Design review of an antibody Fv against thioredoxin

Target, thioredoxin: MMVNEIKNSQQFEQQVLNSANPVFVDFWAECCGPCRSVSPVVEELSTEYDGKVDFVKINVDENGELAQKYSVFSIPTITIFKNGEVVSQKVGASTKESFKTMIDSALS

Starting Fv, with heavy (HC) and light (LC) chains each numbered sequentially: VH: QVQLVQSGAEVRKPGASTKVSCKASGYSFTDALYHWVRQAPGQGLEWMGIIQPKRGRTTYAQKLQGRVTMTRDTSTSTVYMELSSLRSEDTAVYYCARGNPERRENGYALGYWGQGTLVTVSS VL: QSVLTQPSSVSGTPGQRVTISCSGSSSNIGFNDVNWYQQLPGTAPKLLIYGDKPGSSGVPDRFSGSKSGTSASLAISGLQSEDEADYYCAAFDVLPNGLVFGGGTKLTVL

A model of the two together, with the target as the first chain:
Amino acid sequence: MMVNEIKNSQQFEQQVLNSANPVFVDFWAECCGPCRSVSPVVEELSTEYDGKVDFVKINVDENGELAQKYSVFSIPTITIFKNGEVVSQKVGASTKESFKTMIDSALS
Amino acid sequence: QVQLVQSGAEVRKPGASTKVSCKASGYSFTDALYHWVRQAPGQGLEWMGIIQPKRGRTTYAQKLQGRVTMTRDTSTSTVYMELSSLRSEDTAVYYCARGNPERRENGYALGYWGQGTLVTVSS
Amino acid sequence: QSVLTQPSSVSGTPGQRVTISCSGSSSNIGFNDVNWYQQLPGTAPKLLIYGDKPGSSGVPDRFSGSKSGTSASLAISGLQSEDEADYYCAAFDVLPNGLVFGGGTKLTVL
Repeated sequence: MMVNEIKNSQQFEQQVLNSANPVFVDFWAECCGPCRSVSPVVEELSTEYDGKVDFVKINVDENGELAQKYSVFSIPTITIFKNGEVVSQKVGASTKESFKTMIDSALS
Repeated sequence: QVQLVQSGAEVRKPGASTKVSCKASGYSFTDALYHWVRQAPGQGLEWMGIIQPKRGRTTYAQKLQGRVTMTRDTSTSTVYMELSSLRSEDTAVYYCARGNPERRENGYALGYWGQGTLVTVSS
Repeated sequence: QSVLTQPSSVSGTPGQRVTISCSGSSSNIGFNDVNWYQQLPGTAPKLLIYGDKPGSSGVPDRFSGSKSGTSASLAISGLQSEDEADYYCAAFDVLPNGLVFGGGTKLTVL
């Protein structure tokens, strides 16, 4: 499944805040080694949770105001939204298993 | 070598403000993240907030929202923390801290600490 | 009360292995790495452990950190008198909390 890129606050409102599904948000930046290790894991998860969880990515250098609002200073940062609210947040790279636990917690 | 040198001890009355400085040297100032952490006498560590010098972006601990302001001056490689409406419970040692220069992804791991600044609030 | 819970004190004798616990929740330790800080009397804290790695190359191998679920542990093997200090765990917590610390553990070497 495709991970959609959020490029502005309108897309964020439409695809994250107003989503009927929980949304897994990958905050990333160019020239970030750990972000590159996380990207393939997120693509795998987007396929496994197709229809249950939406997956988006947000470039923090292009969306500084969103990054500030959600206190994203370190990258990568994973944030899960449910019904327009943050329900969990993970700073730094992690394993697929750790991200699955995070997602499953949001679905229960 | 990364060094963080803070301004000297201060005594303030309740209701006043204090502004503590933290001058960084040794590595690029704007590529790091800076935190302020305080410690009341005989107590533990309390996080106050974070500033990104490159863009001046900040986030503050909710307990302190509305009373704390963090700023920076890139020309002098200095970050500042200002706390207003001081109370006696604000008496503490105030530390600035930062991560390693190459650790944007570890910005909450505080590898370098200033020497601390004692701010005493007494009437 | 601190968001992360630590015992107020721990003691041991030289050469022993001691552990310091840190208990949190799913909003912090459950999904985020735990860092450990050592604070000697009258000094600033020092990053001892970040995640499962030493904070700097000068940190002896006898210090190690681990976590399971929502709890973490700092282990100190081959205890030495210079290890007598206060130890704090820390983790990122879902906003608005930000970075949270444990209450600190005073380690006494008998």

All structures and binding effects described here came from computation, not experiment.

The first variant had serine in place of HC Thr58, isoleucine in place of LC Phe31 and glycine in place of LC Asn32. With these edits, binding was predicted to be far poorer. LC Phe31 had rested on target Ser88, Thr101 and Met102, while LC Asn32 had hydrogen-bonded to the backbone of target Gln89 and Val91. Glycine has no side chain to make those bonds, a plausible cost, though no reliable pose emerged.

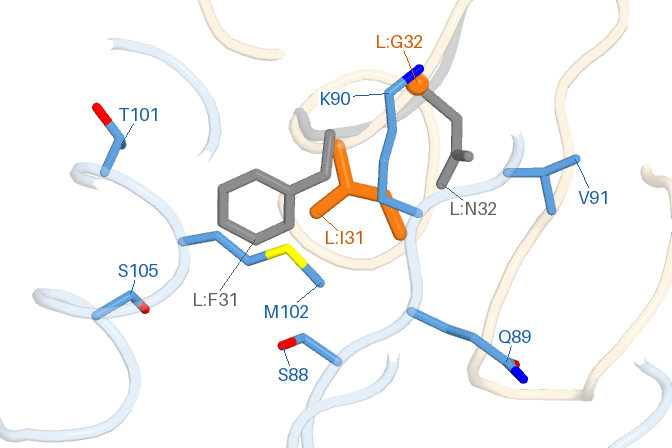
LC Ile31 and Gly32 overlaid on the earlier pose near target Gln89, Val91 and Met102, with old side chains gray, new ones orange and target residues blue. Throughout, dashed lines are the polar contacts of just the one model drawn; some don't hold up in repeat predictions, and the text doesn't count them.

The binder bearing serine in place of HC Gly107, aspartate in place of HC Tyr108 and tryptophan in place of LC Phe31 was expected to stick far worse than the running best. It could not be placed with confidence. HC Gly107 had made a backbone hydrogen bond to target Ser74, and HC Tyr108 had covered target Ser74 and Val91. A short, charged aspartate probably suited that valine poorly.

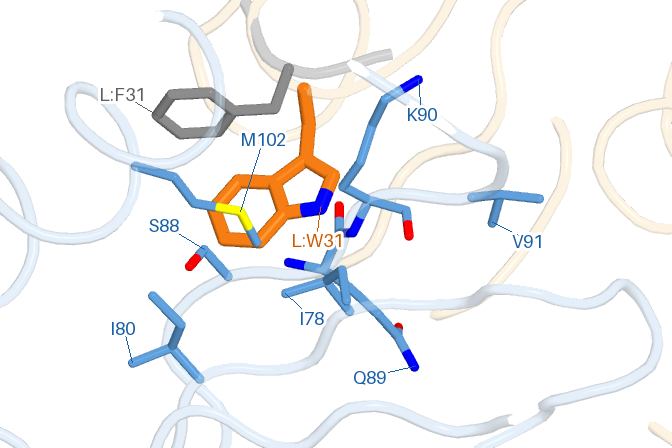
LC Trp31 overlaid on the earlier pose near target Ser88 and Met102.

Leucine in place of HC Ile50, tyrosine in place of HC Asn106 and threonine in place of LC Asn32 were flagged for a large predicted affinity loss. HC Ile50 had lain against target Phe73, and HC Asn106 had grazed target Ser74. Threonine may have failed to reach the target backbone that LC Asn32 had bonded, but the pose was too uncertain to tell.

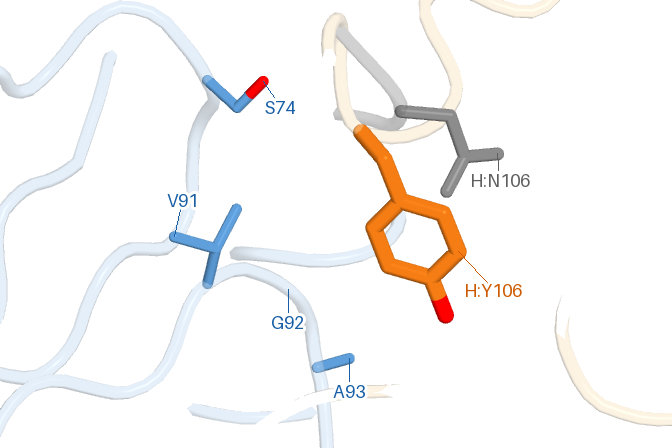
HC Tyr106 overlaid on the earlier pose near target Ser74 and Val91.

With tyrosine in place of LC Phe92 and arginine in place of LC Asn97, predicted affinity went up. Tyrosine kept the ring against target Gln89 and Val91 and added a hydrogen bond to Gln89. Where asparagine had made no lasting contact, the longer arginine reached target Tyr70 and Ser71 and bonded to the backbone of target Lys69. These gains apparently outweighed a lost hydrogen bond between HC Thr59 and target Ser71. Both edits were carried forward.

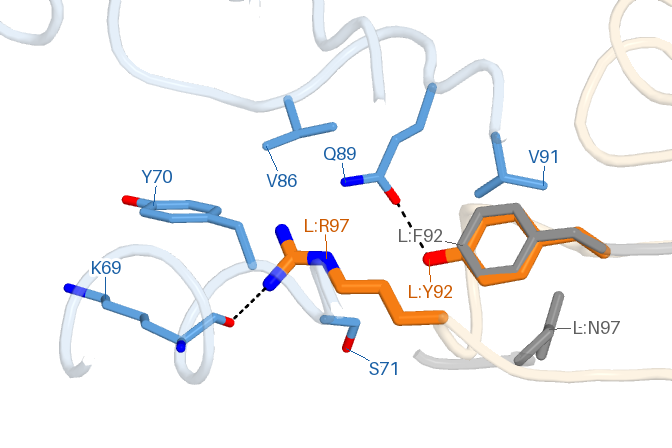
LC Tyr92 and Arg97 with target Lys69, Tyr70, Ser71 and Gln89.

The next variant put arginine in place of HC Leu33, tryptophan in place of LC Phe31 and isoleucine in place of LC Arg97; modelled affinity decreased. HC Arg33 gained a bond to the backbone of target Phe73, and LC Trp31 extended to target Ser105. However, LC Ile97 touched only target Ser71, and HC Tyr108 shifted from target Val91 to Phe73. The new contacts seemingly did not repay the losses.

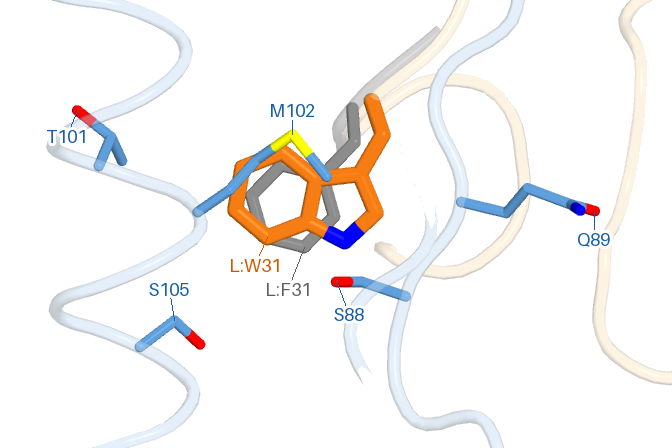
LC Trp31 with target Ser88, Thr101, Met102 and Ser105.

With tryptophan in place of HC Leu33, leucine in place of HC Glu105 and valine in place of LC Tyr92, binding was expected to be much poorer. No dependable pose was found. Valine could supply neither the ring nor the hydroxyl that had met target Gln89, and tryptophan may have crowded target Phe73 and Ser74.

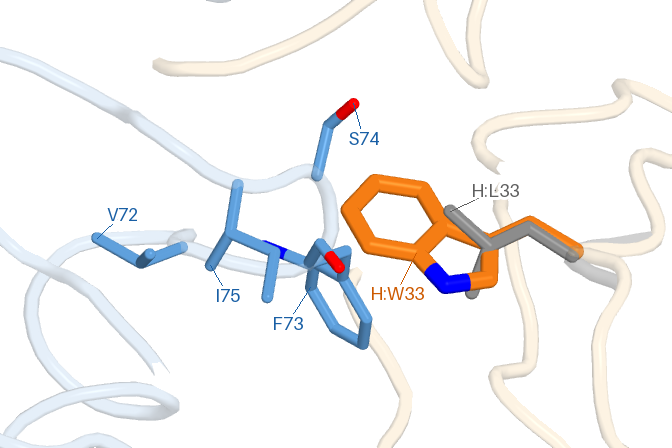
HC Trp33 overlaid on the earlier pose near target Phe73 and Ser74.

The binder bearing lysine in place of HC Arg57 and isoleucine in place of HC Thr59 was predicted to hold less well than the running best. HC position 57 moved from target Gly64 to Gln68 and Phe73, HC Ile59 added contact with target Ser71, and HC Thr58 lost its backbone bond to target Gln68. These contacts did not clearly explain the decline.

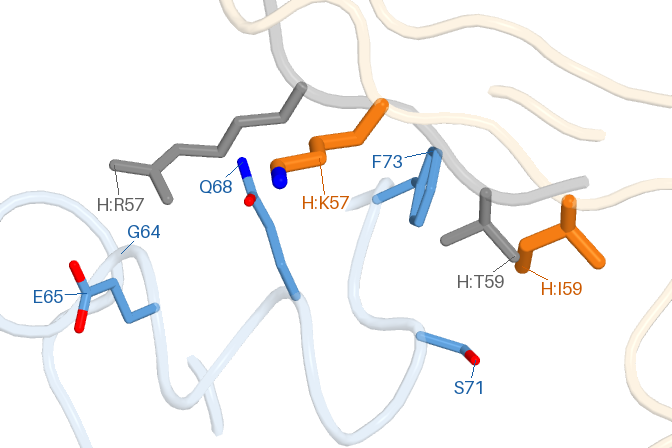
HC Lys57 and Ile59 with target Gln68, Ser71 and Phe73.

Leucine in place of HC Gln52, histidine in place of LC Tyr92 and leucine in place of LC Arg97 drew a flag for a large computed affinity loss. Most contacts survived, including the hydrogen bond from LC position 92 to target Gln89. The bond to the backbone of target Lys69 disappeared, but that hardly accounted for so steep a fall.

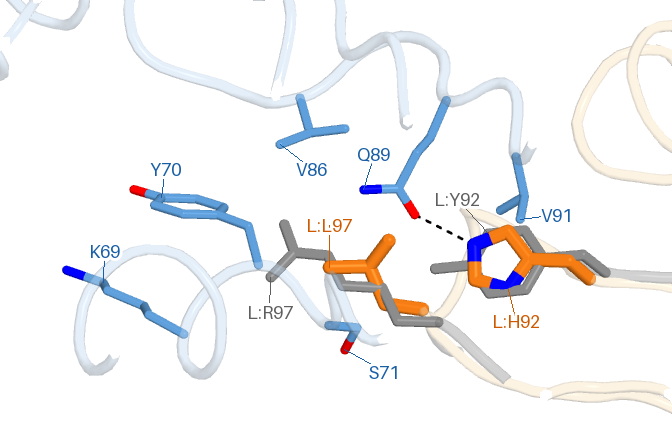
LC Leu97 and His92 with target Tyr70, Ser71, Gln89 and Val91.

For phenylalanine in place of HC Glu105 and asparagine in place of LC Asp33, predicted affinity went down sharply. HC Glu105 had leaned on target Pro34 and bonded through its backbone to target Ser74, while LC Asp33 had brushed target Lys90. The binder now adopted a different pose, with HC Phe105 against target Asn4, Gln15, Asp54 and Val56, suggesting that the original fit had been disrupted.

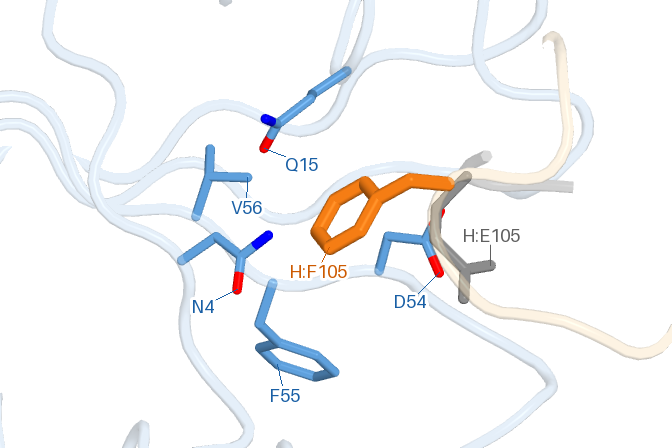
HC Phe105 near target Asn4, Gln15, Asp54 and Val56, with the earlier binder overlaid.

Another variant had leucine in place of HC Arg104, tryptophan in place of HC Glu105 and threonine in place of HC Asn106; computed affinity decreased greatly. HC Trp105 still met target Pro34, and HC Thr106 took over the backbone bond to target Ser74, but HC Leu104 made no stable contact. The arginine had only grazed the target in the running best, yet it had paired with target Asp61 in the starting model, so its charge may have mattered.

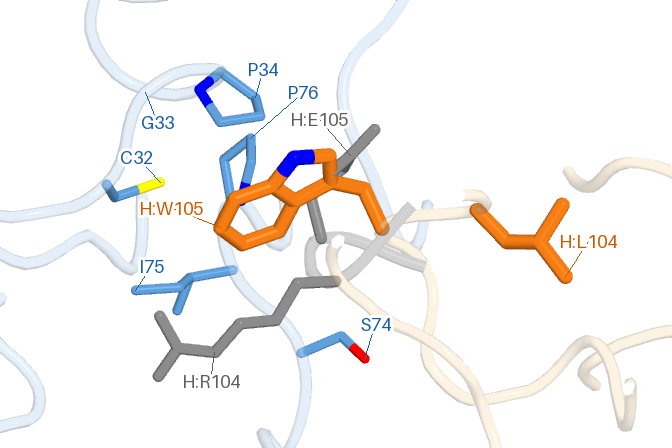
HC Trp105 and Leu104 with target Pro34, Ser74 and Ile75.

With asparagine in place of HC Arg55, valine in place of HC Arg57 and alanine in place of LC Val94, binding was predicted to be comparable. The HC Arg55 salt bridge to target Asp61 vanished, as did hydrogen bonds to target Gln68 and Lys69. HC Val57 settled against target Gln68 and Phe73, perhaps compensating, and LC Ala94 still met target Ser88 and Gln89. The edits were not kept.

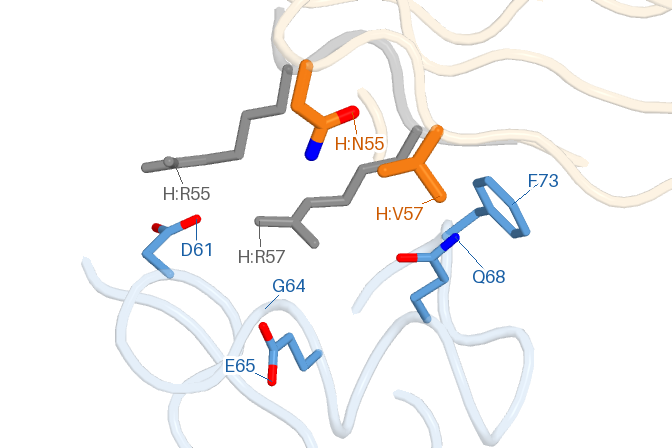
HC Val57 and Asn55 with target Asp61, Gln68 and Phe73.

The binder bearing tyrosine in place of HC Leu33, aspartate in place of HC Gln52 and valine in place of HC Arg57 was expected to stick better than the running best. HC positions 33 and 52 stayed on target Phe73, now joined by HC Val57 and HC Tyr108, which also bonded to the backbone of target Ser71. Fuller enclosure of that hydrophobic ring probably helped, though no single edit could be credited. All three were carried forward.

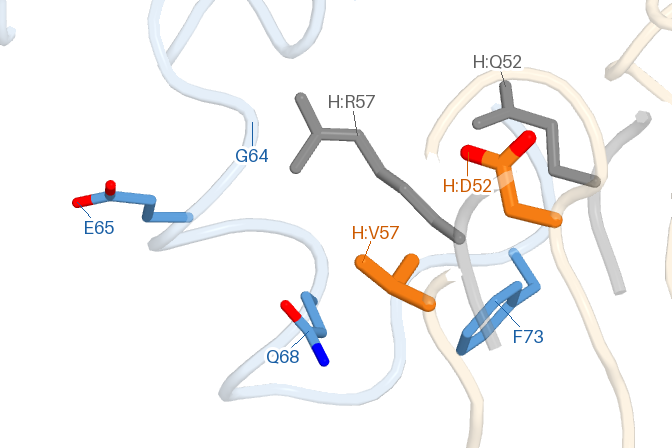
HC Val57 and Asp52 with target Gln68 and Phe73.

Serine in place of LC Phe31 and arginine in place of LC Tyr92 were flagged for a large predicted drop in affinity. The model offered no trustworthy pose. Both edits removed aromatic rings, one from target Met102 and the other from target Val91, and polar replacements probably covered those nonpolar side chains poorly.

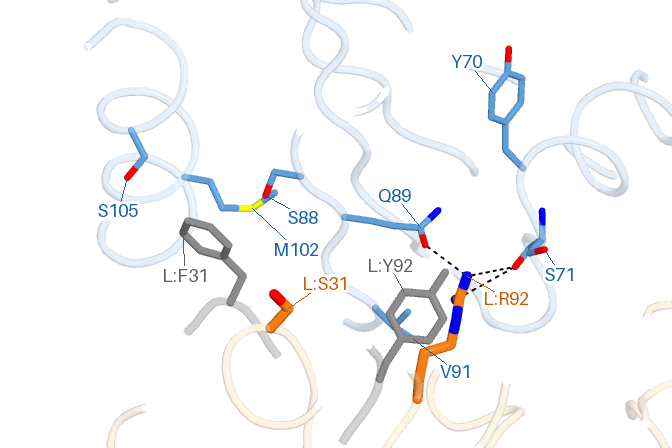
LC Arg92 and Ser31 with target Gln89, Val91 and Met102.

With aspartate in place of HC Pro101, arginine in place of LC Gly30 and asparagine in place of LC Asp52, predicted affinity rose. None of the old residues had made steady contact, and of the new ones only LC Arg30 brushed the target, at Ser105. LC Arg97 even lost its bond to target Lys69, so the contacts left the gain unexplained. This variant became the running best.

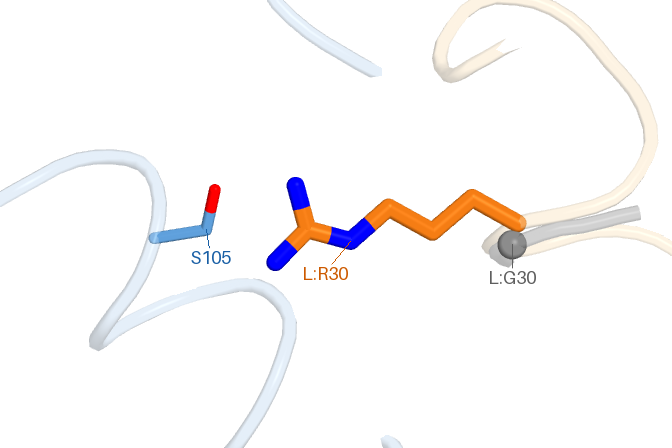
LC Arg30 with target Ser105.

The following variant put phenylalanine in place of HC Arg104, valine in place of HC Asn106 and isoleucine in place of LC Arg97; modelled affinity fell far below the running best. HC Arg104 had formed a salt bridge with target Asp61 and a backbone bond with target Ile75. HC Arg103 took over both, while HC Phe104 lay against target Cys32, Pro34 and Ile75. This loop rearrangement may have been costly, as may the loss of contact between LC position 97 and target Tyr70.

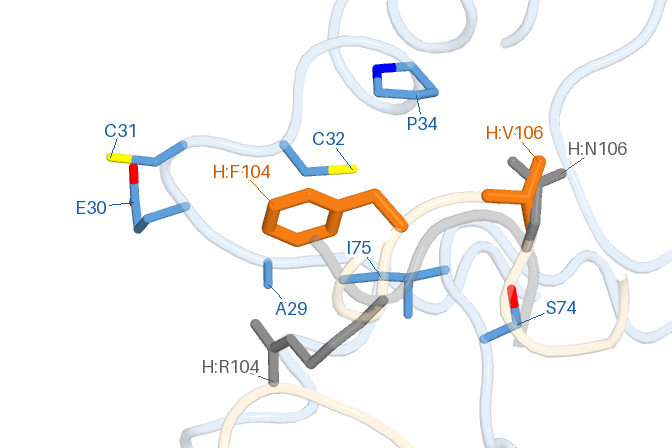
HC Phe104 and Val106 with target Cys32, Pro34, Ser74 and Ile75.

With leucine in place of HC Thr59, serine in place of LC Arg30 and leucine in place of LC Tyr92, binding was predicted to be far poorer. HC Leu59 added contact with target Ser71, and LC Ser30 no longer reached the target. LC Leu92 only skimmed target Gln89 and Val91 and made no hydrogen bond, which seemed the likeliest cause.

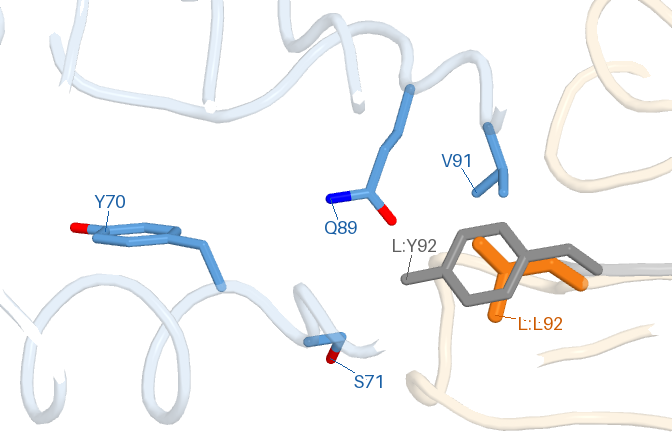
LC Leu92 with target Gln89 and Val91.

The best design overall combined HC Tyr33, Asp52, Val57 and Asp101 with LC Arg30, Asn52, Tyr92 and Arg97. It was predicted to bind far better than the start, and its interface was modelled with confidence.

Final sequence: VH: QVQLVQSGAEVRKPGASTKVSCKASGYSFTDAYYHWVRQAPGQGLEWMGIIDPKRGVTTYAQKLQGRVTMTRDTSTSTVYMELSSLRSEDTAVYYCARGNDERRENGYALGYWGQGTLVTVSS VL: QSVLTQPSSVSGTPGQRVTISCSGSSSNIRFNDVNWYQQLPGTAPKLLIYGNKPGSSGVPDRFSGSKSGTSASLAISGLQSEDEADYYCAAYDVLPRGLVFGGGTKLTVL

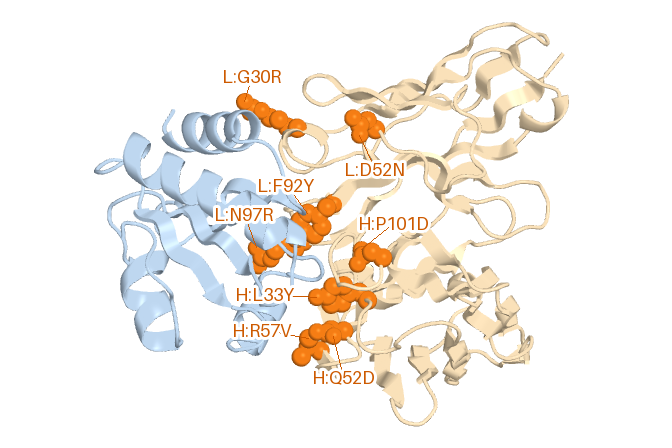
The whole final complex, with the target pale blue, the binder pale orange and side chains that differ from the start as orange spheres.

The predictions favored surrounding target Phe73 with mostly aromatic and compact side chains: HC Tyr33, Ile50, Asp52, Val57, Thr59 and Tyr108. Along the target strand from Ser88 to Val91, they favored phenylalanine at LC 31, asparagine at LC 32 to bond the backbone, and tyrosine at LC 92 to both pack and hydrogen-bond. They also preferred arginine at LC 97 beside target Tyr70, arginine at HC 104 near target Asp61, and HC Glu105 and Gly107 presenting their backbones to target Ser74. HC Arg55 and LC Val94 looked more negotiable.

They disfavored shrinking LC 31 or 32, replacing LC Tyr92 or HC Tyr108, and putting larger aliphatic residues at HC 59 or hydrophobic ones at HC 104, HC 105 or LC 97. Every variant combined edits, so each single-position preference remains an inference.